# Antibody swaps against a Maribacter fibronectin type-III domain

The target is a fibronectin type-III domain-containing protein from Maribacter sp. ACAM166.

Target sequence: MNLVWKSEDFDNDIIGYNVYFGESTDPTLFETDVVETRFNGIAVNPGKTYYWNIVTKNSIGNESVSPIFTFTVG

Starting antibody Fv, with heavy (HC) and light (LC) chains each numbered sequentially: VH: QVQLVQSGAEVKKPGASVKVSCKASGYTFTDHNIHWVRQAPGQGLEWMGWIGARSGNTNYTQMFQGRVTMTRDTSISTAYMEVSRLRSDDTAVYYCARNLRTPRSFRTLDVWGKGTTVTVSS VL: QSALTQPPSASGSPGQSVTISCTGTSSDVVLGIYVSWYQQHPGKAPKLMIYEVSKRPSGVPDRFSGSKSGNTASLTVSGLQAEDEADYYCSSVTKDRKGVFGGGTKLTVL

The two are predicted to dock like this:
């Protein structure tokens, strides 16, 4: 499973992302120090529902939290 | 206790490849990234790249793009770094290190292996 | 080569304080909160001393402190001891989101 998101960097100060992912509706920290706006190769099980979101980090330590996204594997 | 144990010293000829291993213990291997940093004799630290232990996703610095491959085997908690087409200026100590895992940390290397000396000579 | 500039050497006598600077020297490095400092003794791996500009990991004595002003970060070692003689590296992140180390500073305790 590949996660893809959009991020606008108008101040040119975004340094990376933390990825939250899991089967809980409040997903837990999955991967840190992600630098691209995609995260590939997540193992998923058929029939399961997953929840995920992204925390964007900038150079001064501010964070922007995305909405929680969901999908179900067919 | 948290530990990264690297493979032993290597002597190689120009044009060969070297693969260094980094075995983790004392923590959940898949919760952290593994970074690779090298240090040529008498020189400073040089960041090579990193691998997400869970995902296998890699990011290489521009200087190493195309010559370096980073992999891992989660079943034995081990990361690997391979440099191909070795040159004499690849002679260095190669370190693995893991990132500090907090929501606010970024590119912070809290645990280091002892290093693997790779010597490239004809 | 390095977008972070450190003095190549620094020195002090036992009990004194020494400050090592780390300056972003290109448009590609604007120092923010993600500044770290590493100590390296000869023949040993680096050890994390400071992260997020001024935070100390557990086990690092409080005589090691960090600060930042503008595009220059500083490591201050107070109450200098013989075992503080080592190389010190700052690190940060470039605008293309790569990690970078400074060139290193050899600290000598006289």
């Amino acid at each position: 499973m590949n996660l893809v998101w959009k991020s606008e960097d108008f101040d040119n100060d975004i340094i990376g992302y933390n990825v939250y992912f899991g089967e809980s509706t409040d997903p837990t920290l999955f991967e840190t120090d992600v630098v691209e706006t995609r995260f590939n190769g997540i193992a998923v099980n058929p029939g399961k529902t997953y929840y995920w979101n992204i925390v964007t980090k900038n150079s001064i330590g501010n964070e922007s939290v995305s909405p929680i996204f969901t999908f179900t594997v067919g | 206790q948290v530990q990264l144990v690297q493979s032993g010293a290597e002597v190689k000829k120009p044009g060969a490849s070297v693969k260094v291993s980094c075995k983790a213990s004392g923590y959940t291997f898949t919760d952290h990234n593994i970074h690779w940093v090298r240090q040529a004799p008498g020189q400073g630290l040089e960041w090579m790249g990193w691998i997400g232990a869970r995902s296998g996703n890699t990011n290489y610095t521009q200087m190493f793009q195309g010559r370096v491959t980073m992999t891992r085997d989660t079943s034995i908690s081990t990361a690997y770094m391979e440099v191909s087409r070795l040159r004499s200026d690849d002679t260095a100590v190669y370190y693995c290190a893991r990132n500090l895992r907090t929501p606010r940390s970024f590119r912070t290397l809290d645990v280091w292996g002892k290093g693997t000396t790779v010597t490239v000579s004809s | 080569q390095s977008a972070l500039t450190q003095p190549p050497s620094a020195s002090g006598s036992p009990g004194q304080s020494v400050t090592i600077s780390c300056t972003g020297t290109s448009s590609d490095v604007v120092l923010g909160i993600y500044v770290s400092w590493y100590q390296q003794h000869p023949g040993k791996a680096p050890k994390l001393m400071i992260y997020e500009v001024s935070k100390r990991p557990s086990g690092v004595p409080d005589r090691f402190s960090g600060s930042k002003s503008g595009n220059t970060a500083s490591l201050t070692v107070s109450g200098l001891q013989a075992e503080d003689e080592a190389d010190y590296y700052c690190s940060s992140v470039t605008k293309d989101r790569k990690g970078v180390f400074g060139g290193g500073t050899k600290l000598t305790v006289l």

All structures and binding outcomes here are computed, and none has been measured.

## HC S55T

Problem: HC S55, in CDR-H2, rests against target F39. What happens when threonine adds a methyl group?

Solution: The ranking hardly moves, and the starting design remains the incumbent. T55 keeps the F39 contact. Elsewhere, HC P103 meets target L29, and HC N33 loses its hydrogen bond to the backbone of target T32. The methyl seems to fit without adding anything useful.

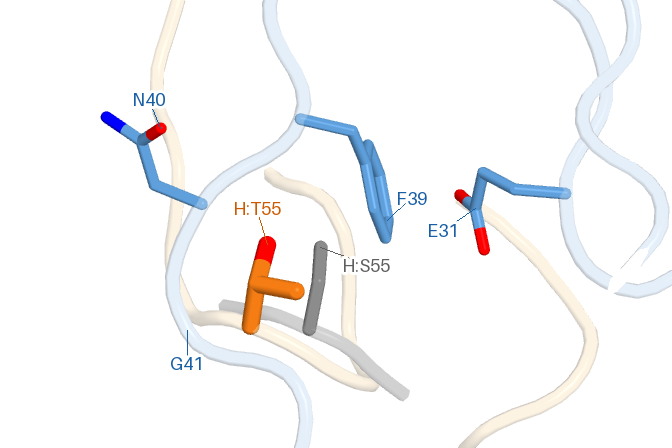
HC S55T near target E31, F39, N40 and G41, with the old side chain gray, the new one orange and target residues blue. Only one of the repeated predictions is pictured each time, with dashes for its possible hydrogen bonds; the discussion ignores those that don't recur across predictions.

## LC K95T

Problem: LC K95, in CDR-L3, only grazes target N12. Does a shorter, uncharged threonine make a difference?

Solution: Predicted binding is essentially unchanged, so the swap is dropped. T95 makes no lasting contact with the target, and the lysine probably contributes little.

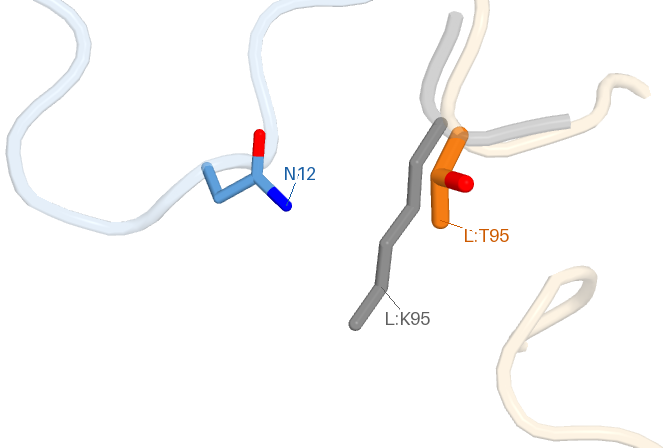
LC K95T beside target N12.

## HC N33S

Problem: HC N33, in CDR-H1, hydrogen-bonds to the backbone of target T32. How does the smaller serine compare?

Solution: The two rank about level, and the incumbent stays. S33 gives up the bond and just brushes target D33, while HC R54 reaches target F39 and HC P103 reaches target L29. The bond appears dispensable, or these contacts make up for it.

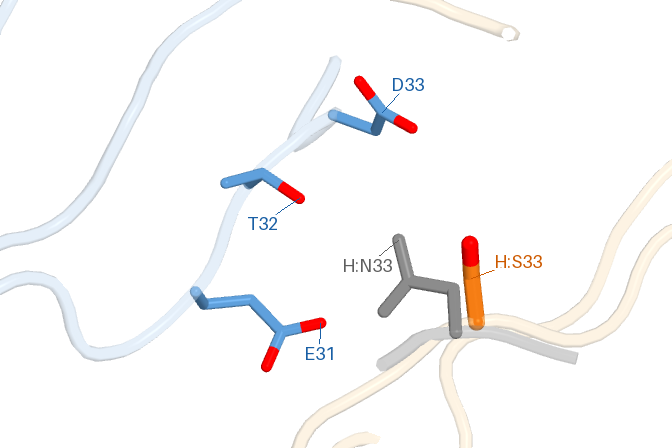
HC N33S with target E31, T32 and D33.

## HC P103Y

Problem: The backbone of HC P103, in CDR-H3, hydrogen-bonds to target N18 and K57. What does tyrosine do here?

Solution: This design ranks lower and is set aside. It has no reliable modelled placement, so its contacts cannot be read. Proline restricts backbone rotation and may hold the loop in shape for those bonds, though tyrosine could also simply be too large.

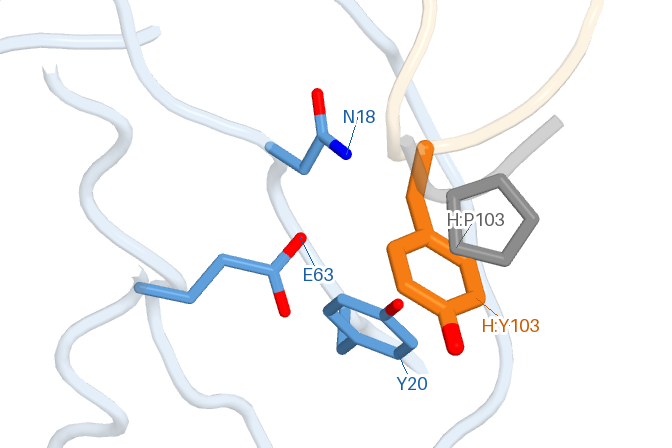
HC P103Y with target N18, Y20 and E63.

## HC G52S

Problem: HC G52, in CDR-H2, makes only faint contact with target E31. What follows from giving it a serine side chain?

Solution: Predicted binding is much stronger, and this design becomes the incumbent. S52 hydrogen-bonds to target E31, a natural pairing of a hydroxyl donor with a carboxylate. HC R54 also gains target F39, HC P103 gains target L29, and HC N33 loses its bond to target T32. Those shifts occur with HC N33S too, to no benefit, so the E31 bond is the likeliest cause.

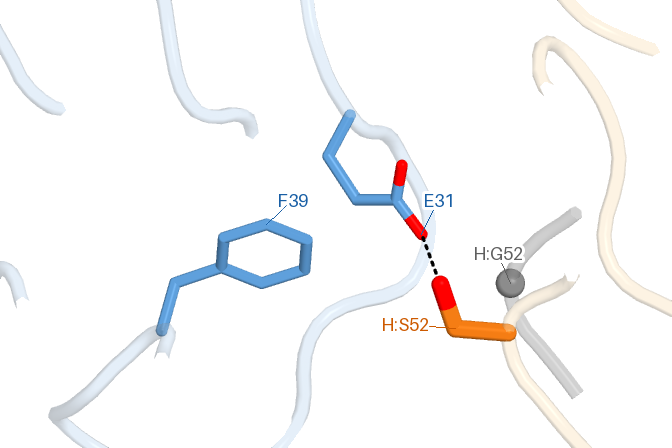
HC G52S with target E31 and F39.

## HC R54I

Problem: In the incumbent, HC R54 of CDR-H2 lies against target F30 and F39, hydrogen-bonds to the F30 backbone and forms a salt bridge with target E31. How does hydrophobic isoleucine fare?

Solution: It ranks far lower and is discarded. I54 still touches both phenylalanines but makes neither polar interaction. Nonpolar contact alone apparently cannot replace arginine's charged, hydrogen-bonding tip.

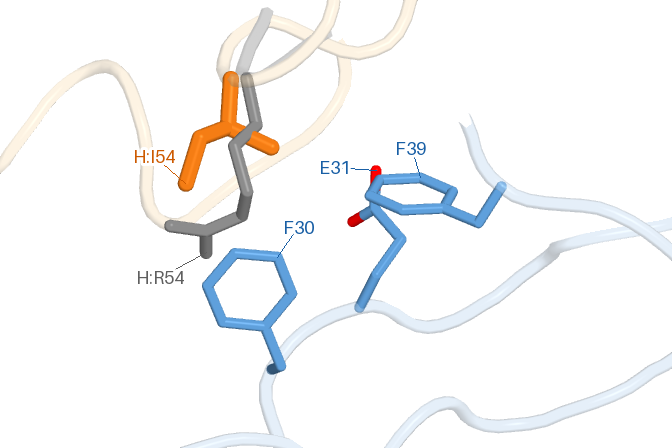
HC R54I among target F30, E31 and F39.

## HC S55W

Problem: HC S55 sits against target F39. What happens if tryptophan offers that ring an aromatic partner?

Solution: Predicted binding becomes much weaker, and serine stays. The modelled complex is too uncertain to interpret. Since threonine is tolerated, a reasonable inference is that the site has room for a methyl but not for a double ring.

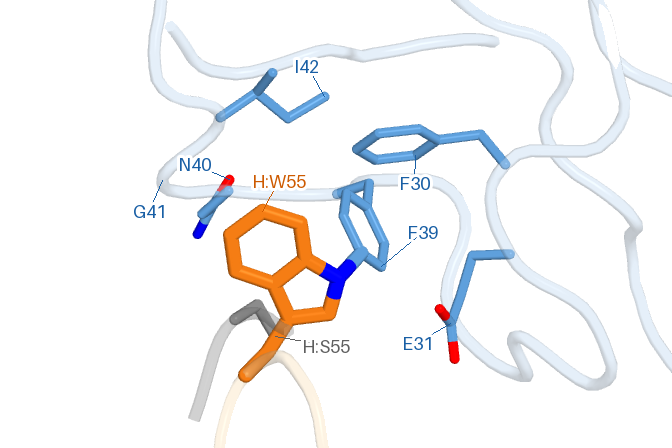
HC S55W with target F30, E31, F39, N40, G41 and I42.

## LC I33Y

Problem: LC I33, in CDR-L1, lies against target I60 and G61 and shares a backbone-to-backbone hydrogen bond with target S59. What does a tyrosine change?

Solution: The design ranks higher and takes over as the incumbent, carrying both HC G52S and LC I33Y. Y33 keeps the same partners. LC Y34 shifts from target S59 to G61, and HC R104 gains contact with target E63. A flat ring may lie better over the exposed backbone at G61, although the contacts do not settle the reason.

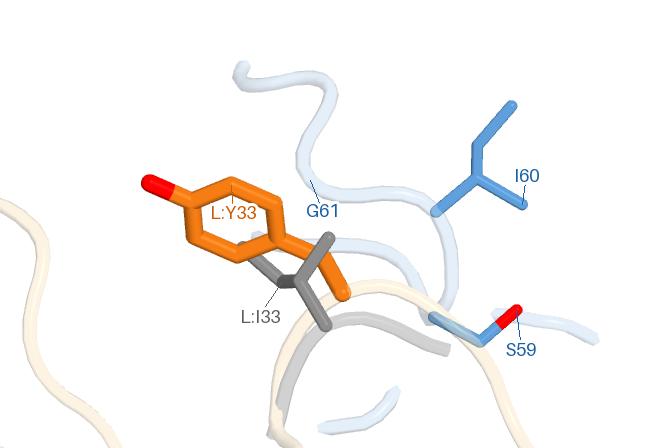
LC I33Y against target S59, I60 and G61.

## HC N99Y

Problem: HC N99, in CDR-H3, hydrogen-bonds to target T32 and D33 in the incumbent. How does tyrosine, which can also form hydrogen bonds, compare?

Solution: It falls far lower in the ranking and is not kept. No dependable binding arrangement emerges. Asparagine's compact amide can both donate and accept bonds at short range, whereas tyrosine probably overshoots these partners and crowds the site.

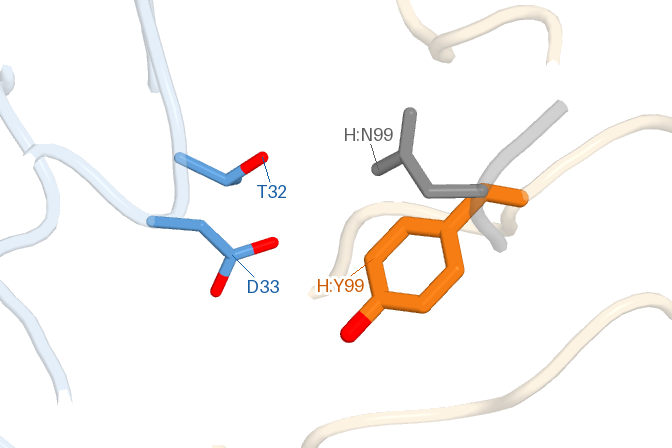
HC N99Y beside target T32 and D33.

## HC R104E

Problem: HC R104, in CDR-H3, touches target E63 and forms a salt bridge with it. It also hydrogen-bonds to the backbone of target G61 and, through its own backbone, to target K57. What does reversing the charge do?

Solution: Predicted binding stays about the same, as does the incumbent. E104 retains only the backbone bond to K57. HC S105 loses its own bond to K57, while HC F106 gains contact with that lysine. The E63 salt bridge seems to be worth little, perhaps because water competes for both charges.

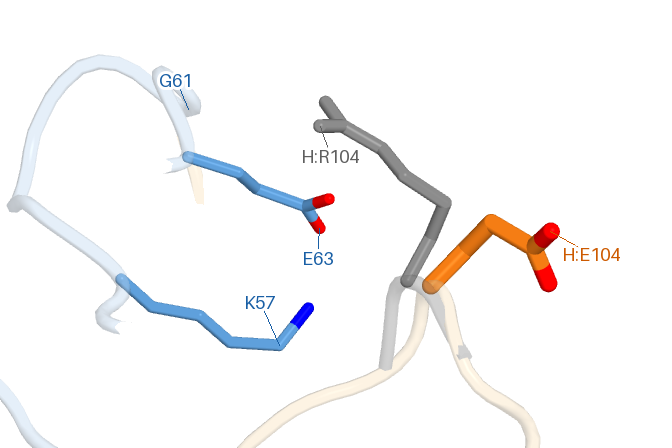
HC R104E with target K57, G61 and E63.

## HC S105D

Problem: HC S105, in CDR-H3, hydrogen-bonds through its backbone to target K57. What is the effect of an aspartate near this lysine?

Solution: The design ranks much lower, so serine is retained. D105 keeps the backbone bond but forms no salt bridge with K57, and HC R104 loses target E63. The previous step suggests that this loss alone costs little. More plausibly, a larger, charged group fits poorly here, especially with acidic target D33 nearby.

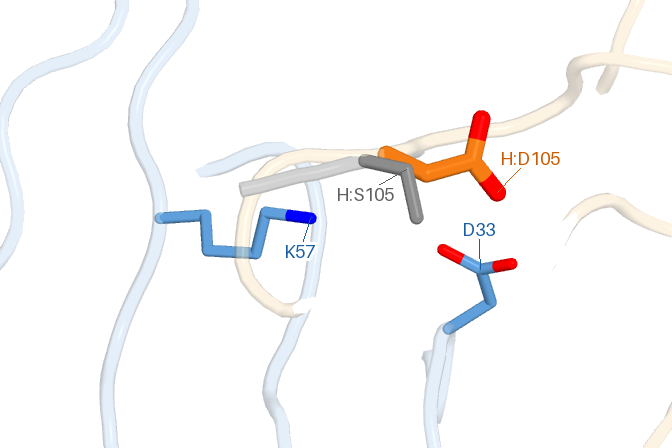
HC S105D with target D33 and K57.

## HC R107E

Problem: HC R107, in CDR-H3, holds target D33 by a backbone hydrogen bond and a salt bridge. How does a swap to glutamate turn out?

Solution: Much weaker binding is predicted, and the swap is dropped. The antibody cannot be placed with confidence. Glutamate would face a like charge at D33, which probably replaces attraction with repulsion. The contrast with HC R104E suggests that salt bridges differ greatly in value.

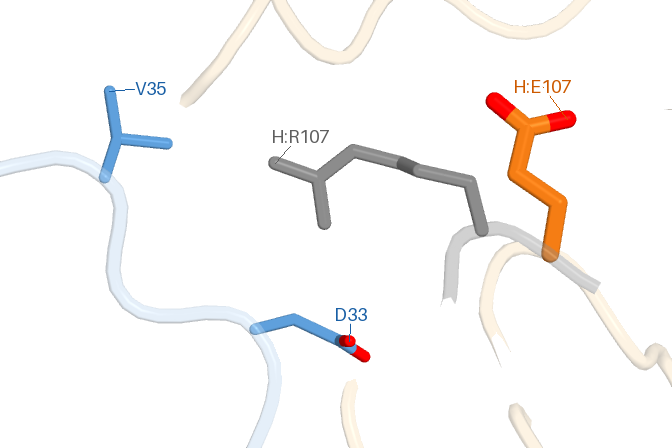
HC R107E near target D33 and V35.

## HC S105W

Problem: HC S105 meets target K57 through its backbone. What if the side chain becomes a large, uncharged tryptophan?

Solution: The incumbent holds, as this design ranks far lower. Its position on the target is unresolved. With aspartate also disfavored, the simplest reading is that this part of the loop needs a small, neutral residue.

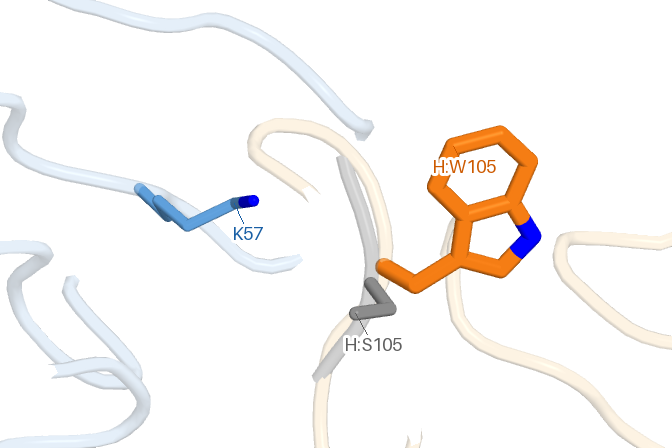
HC S105W beside target K57.

## HC S55H

Problem: HC S55 contacts target F39. How does histidine, with a single polar ring, perform?

Solution: Predicted binding is far weaker, and the swap is not adopted. H55 touches target F39 and I42, but HC R104 loses its backbone bond to target K57 and its close fit against target E63. A ring here may tilt the antibody and disturb distant contacts, consistent with threonine being tolerated and tryptophan not.

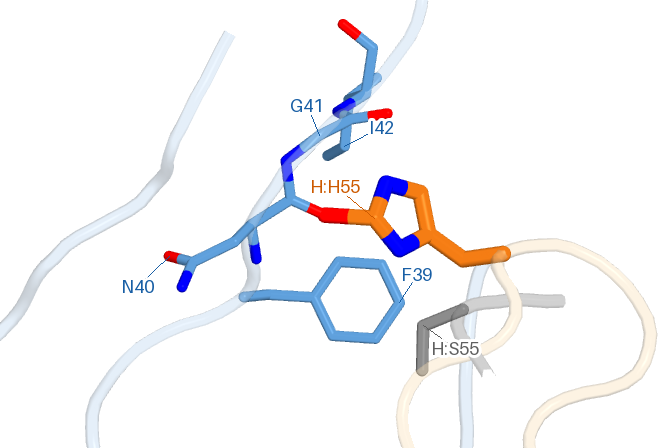
HC S55H with target F39, N40, G41 and I42.

## HC S52N

Problem: HC S52 hydrogen-bonds to target E31. What does asparagine, a longer donor, do in its place?

Solution: It ranks lower, leaving serine in place. N52 keeps the E31 bond and touches target F39, and HC F106 gains target Y17, N18 and K57. However, HC R101 loses its close fit against target L29, and HC R104 loses its bonds to target K57 and G61. Serine seems the best length tried, reaching E31 as glycine cannot without displacing CDR-H3.

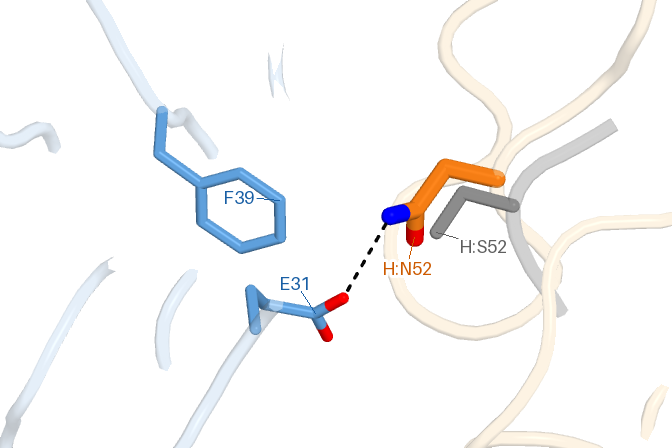
HC S52N with target E31 and F39.

## LC Y33W

Problem: LC Y33 covers target I60 and G61 and bonds backbone to backbone with target S59. What comes of enlarging the ring to tryptophan?

Solution: The ranking drops much lower, and tyrosine stays. W33 keeps all these contacts, yet HC R104 loses its hydrogen bonds to target K57 and G61. The wider ring may crowd CDR-H3, which would put tyrosine nearer the best size than either isoleucine or tryptophan.

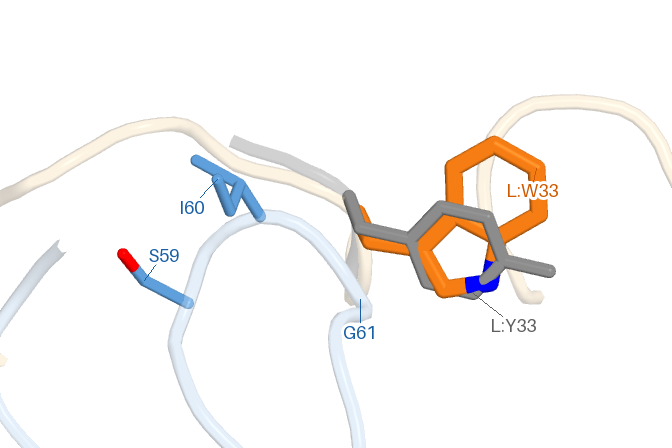
LC Y33W against target S59, I60 and G61.

## HC R54L

Problem: HC R54 touches target F30, E31 and F39, with a hydrogen bond to the F30 backbone and a salt bridge to E31. How does leucine compare?

Solution: Predicted binding is weaker, and the incumbent stands. L54 keeps only nonpolar contact with F30. Like isoleucine, it lacks both polar interactions, the probable cause of the drop. The contacts do not explain why leucine costs less than isoleucine.

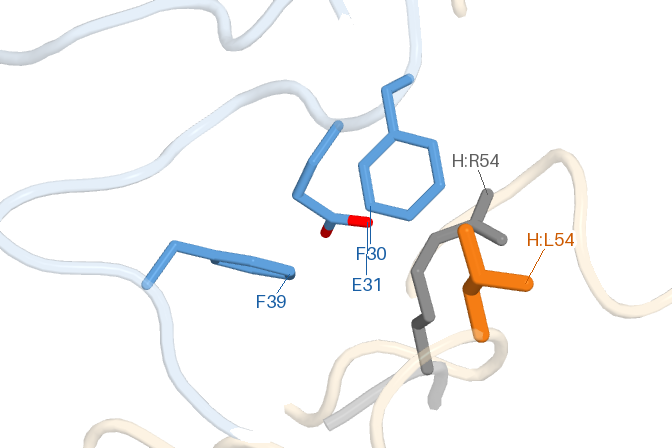
HC R54L among target F30, E31 and F39.

## The resulting design

The best design carries HC G52S and LC I33Y. It ranks far higher than the start, and its predicted interface is moderately confident.

Final sequence: VH: QVQLVQSGAEVKKPGASVKVSCKASGYTFTDHNIHWVRQAPGQGLEWMGWISARSGNTNYTQMFQGRVTMTRDTSISTAYMEVSRLRSDDTAVYYCARNLRTPRSFRTLDVWGKGTTVTVSS VL: QSALTQPPSASGSPGQSVTISCTGTSSDVVLGYYVSWYQQHPGKAPKLMIYEVSKRPSGVPDRFSGSKSGNTASLTVSGLQAEDEADYYCSSVTKDRKGVFGGGTKLTVL

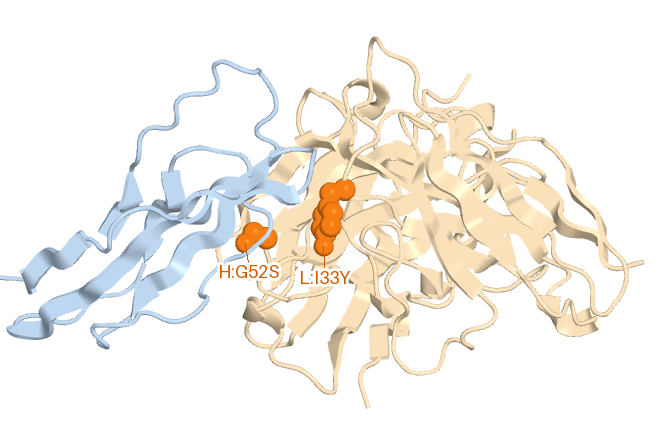
The whole final complex, with the target pale blue, the binder pale orange and side chains that differ from the start as orange spheres.

## What this target wants

The predictions favor closely fitted polar partners for the target loop from F30 to D33. Target E31 is best served by a small hydroxyl at HC 52 and arginine at HC 54, which also bonds to the F30 backbone. Target T32 and D33 suit a compact amide at HC 99 and a positive charge at HC 107.

Around target N18 and K57, the predictions favor a CDR-H3 that preserves its backbone bonds, with proline at HC 103 and a small, neutral residue at HC 105. Tyrosine at LC 33 is the preferred cover for target I60 and G61, and serine or threonine suits HC 55 beside target F39.

HC F106, LC Y34 and LC V93 surround target I15, HC R101 bonds to the backbone of target L29 and F30, and LC R97 forms a salt bridge with target D9. None of these is varied, so their importance is untested. HC 33, HC 104 and LC 95 each tolerate the one swap tried.

The modelled outcomes argue against aliphatic replacements at HC 54, acids at HC 105 or 107, a longer donor at HC 52, tryptophan at LC 33, and bulky rings at HC 55, 99, 103 or 105.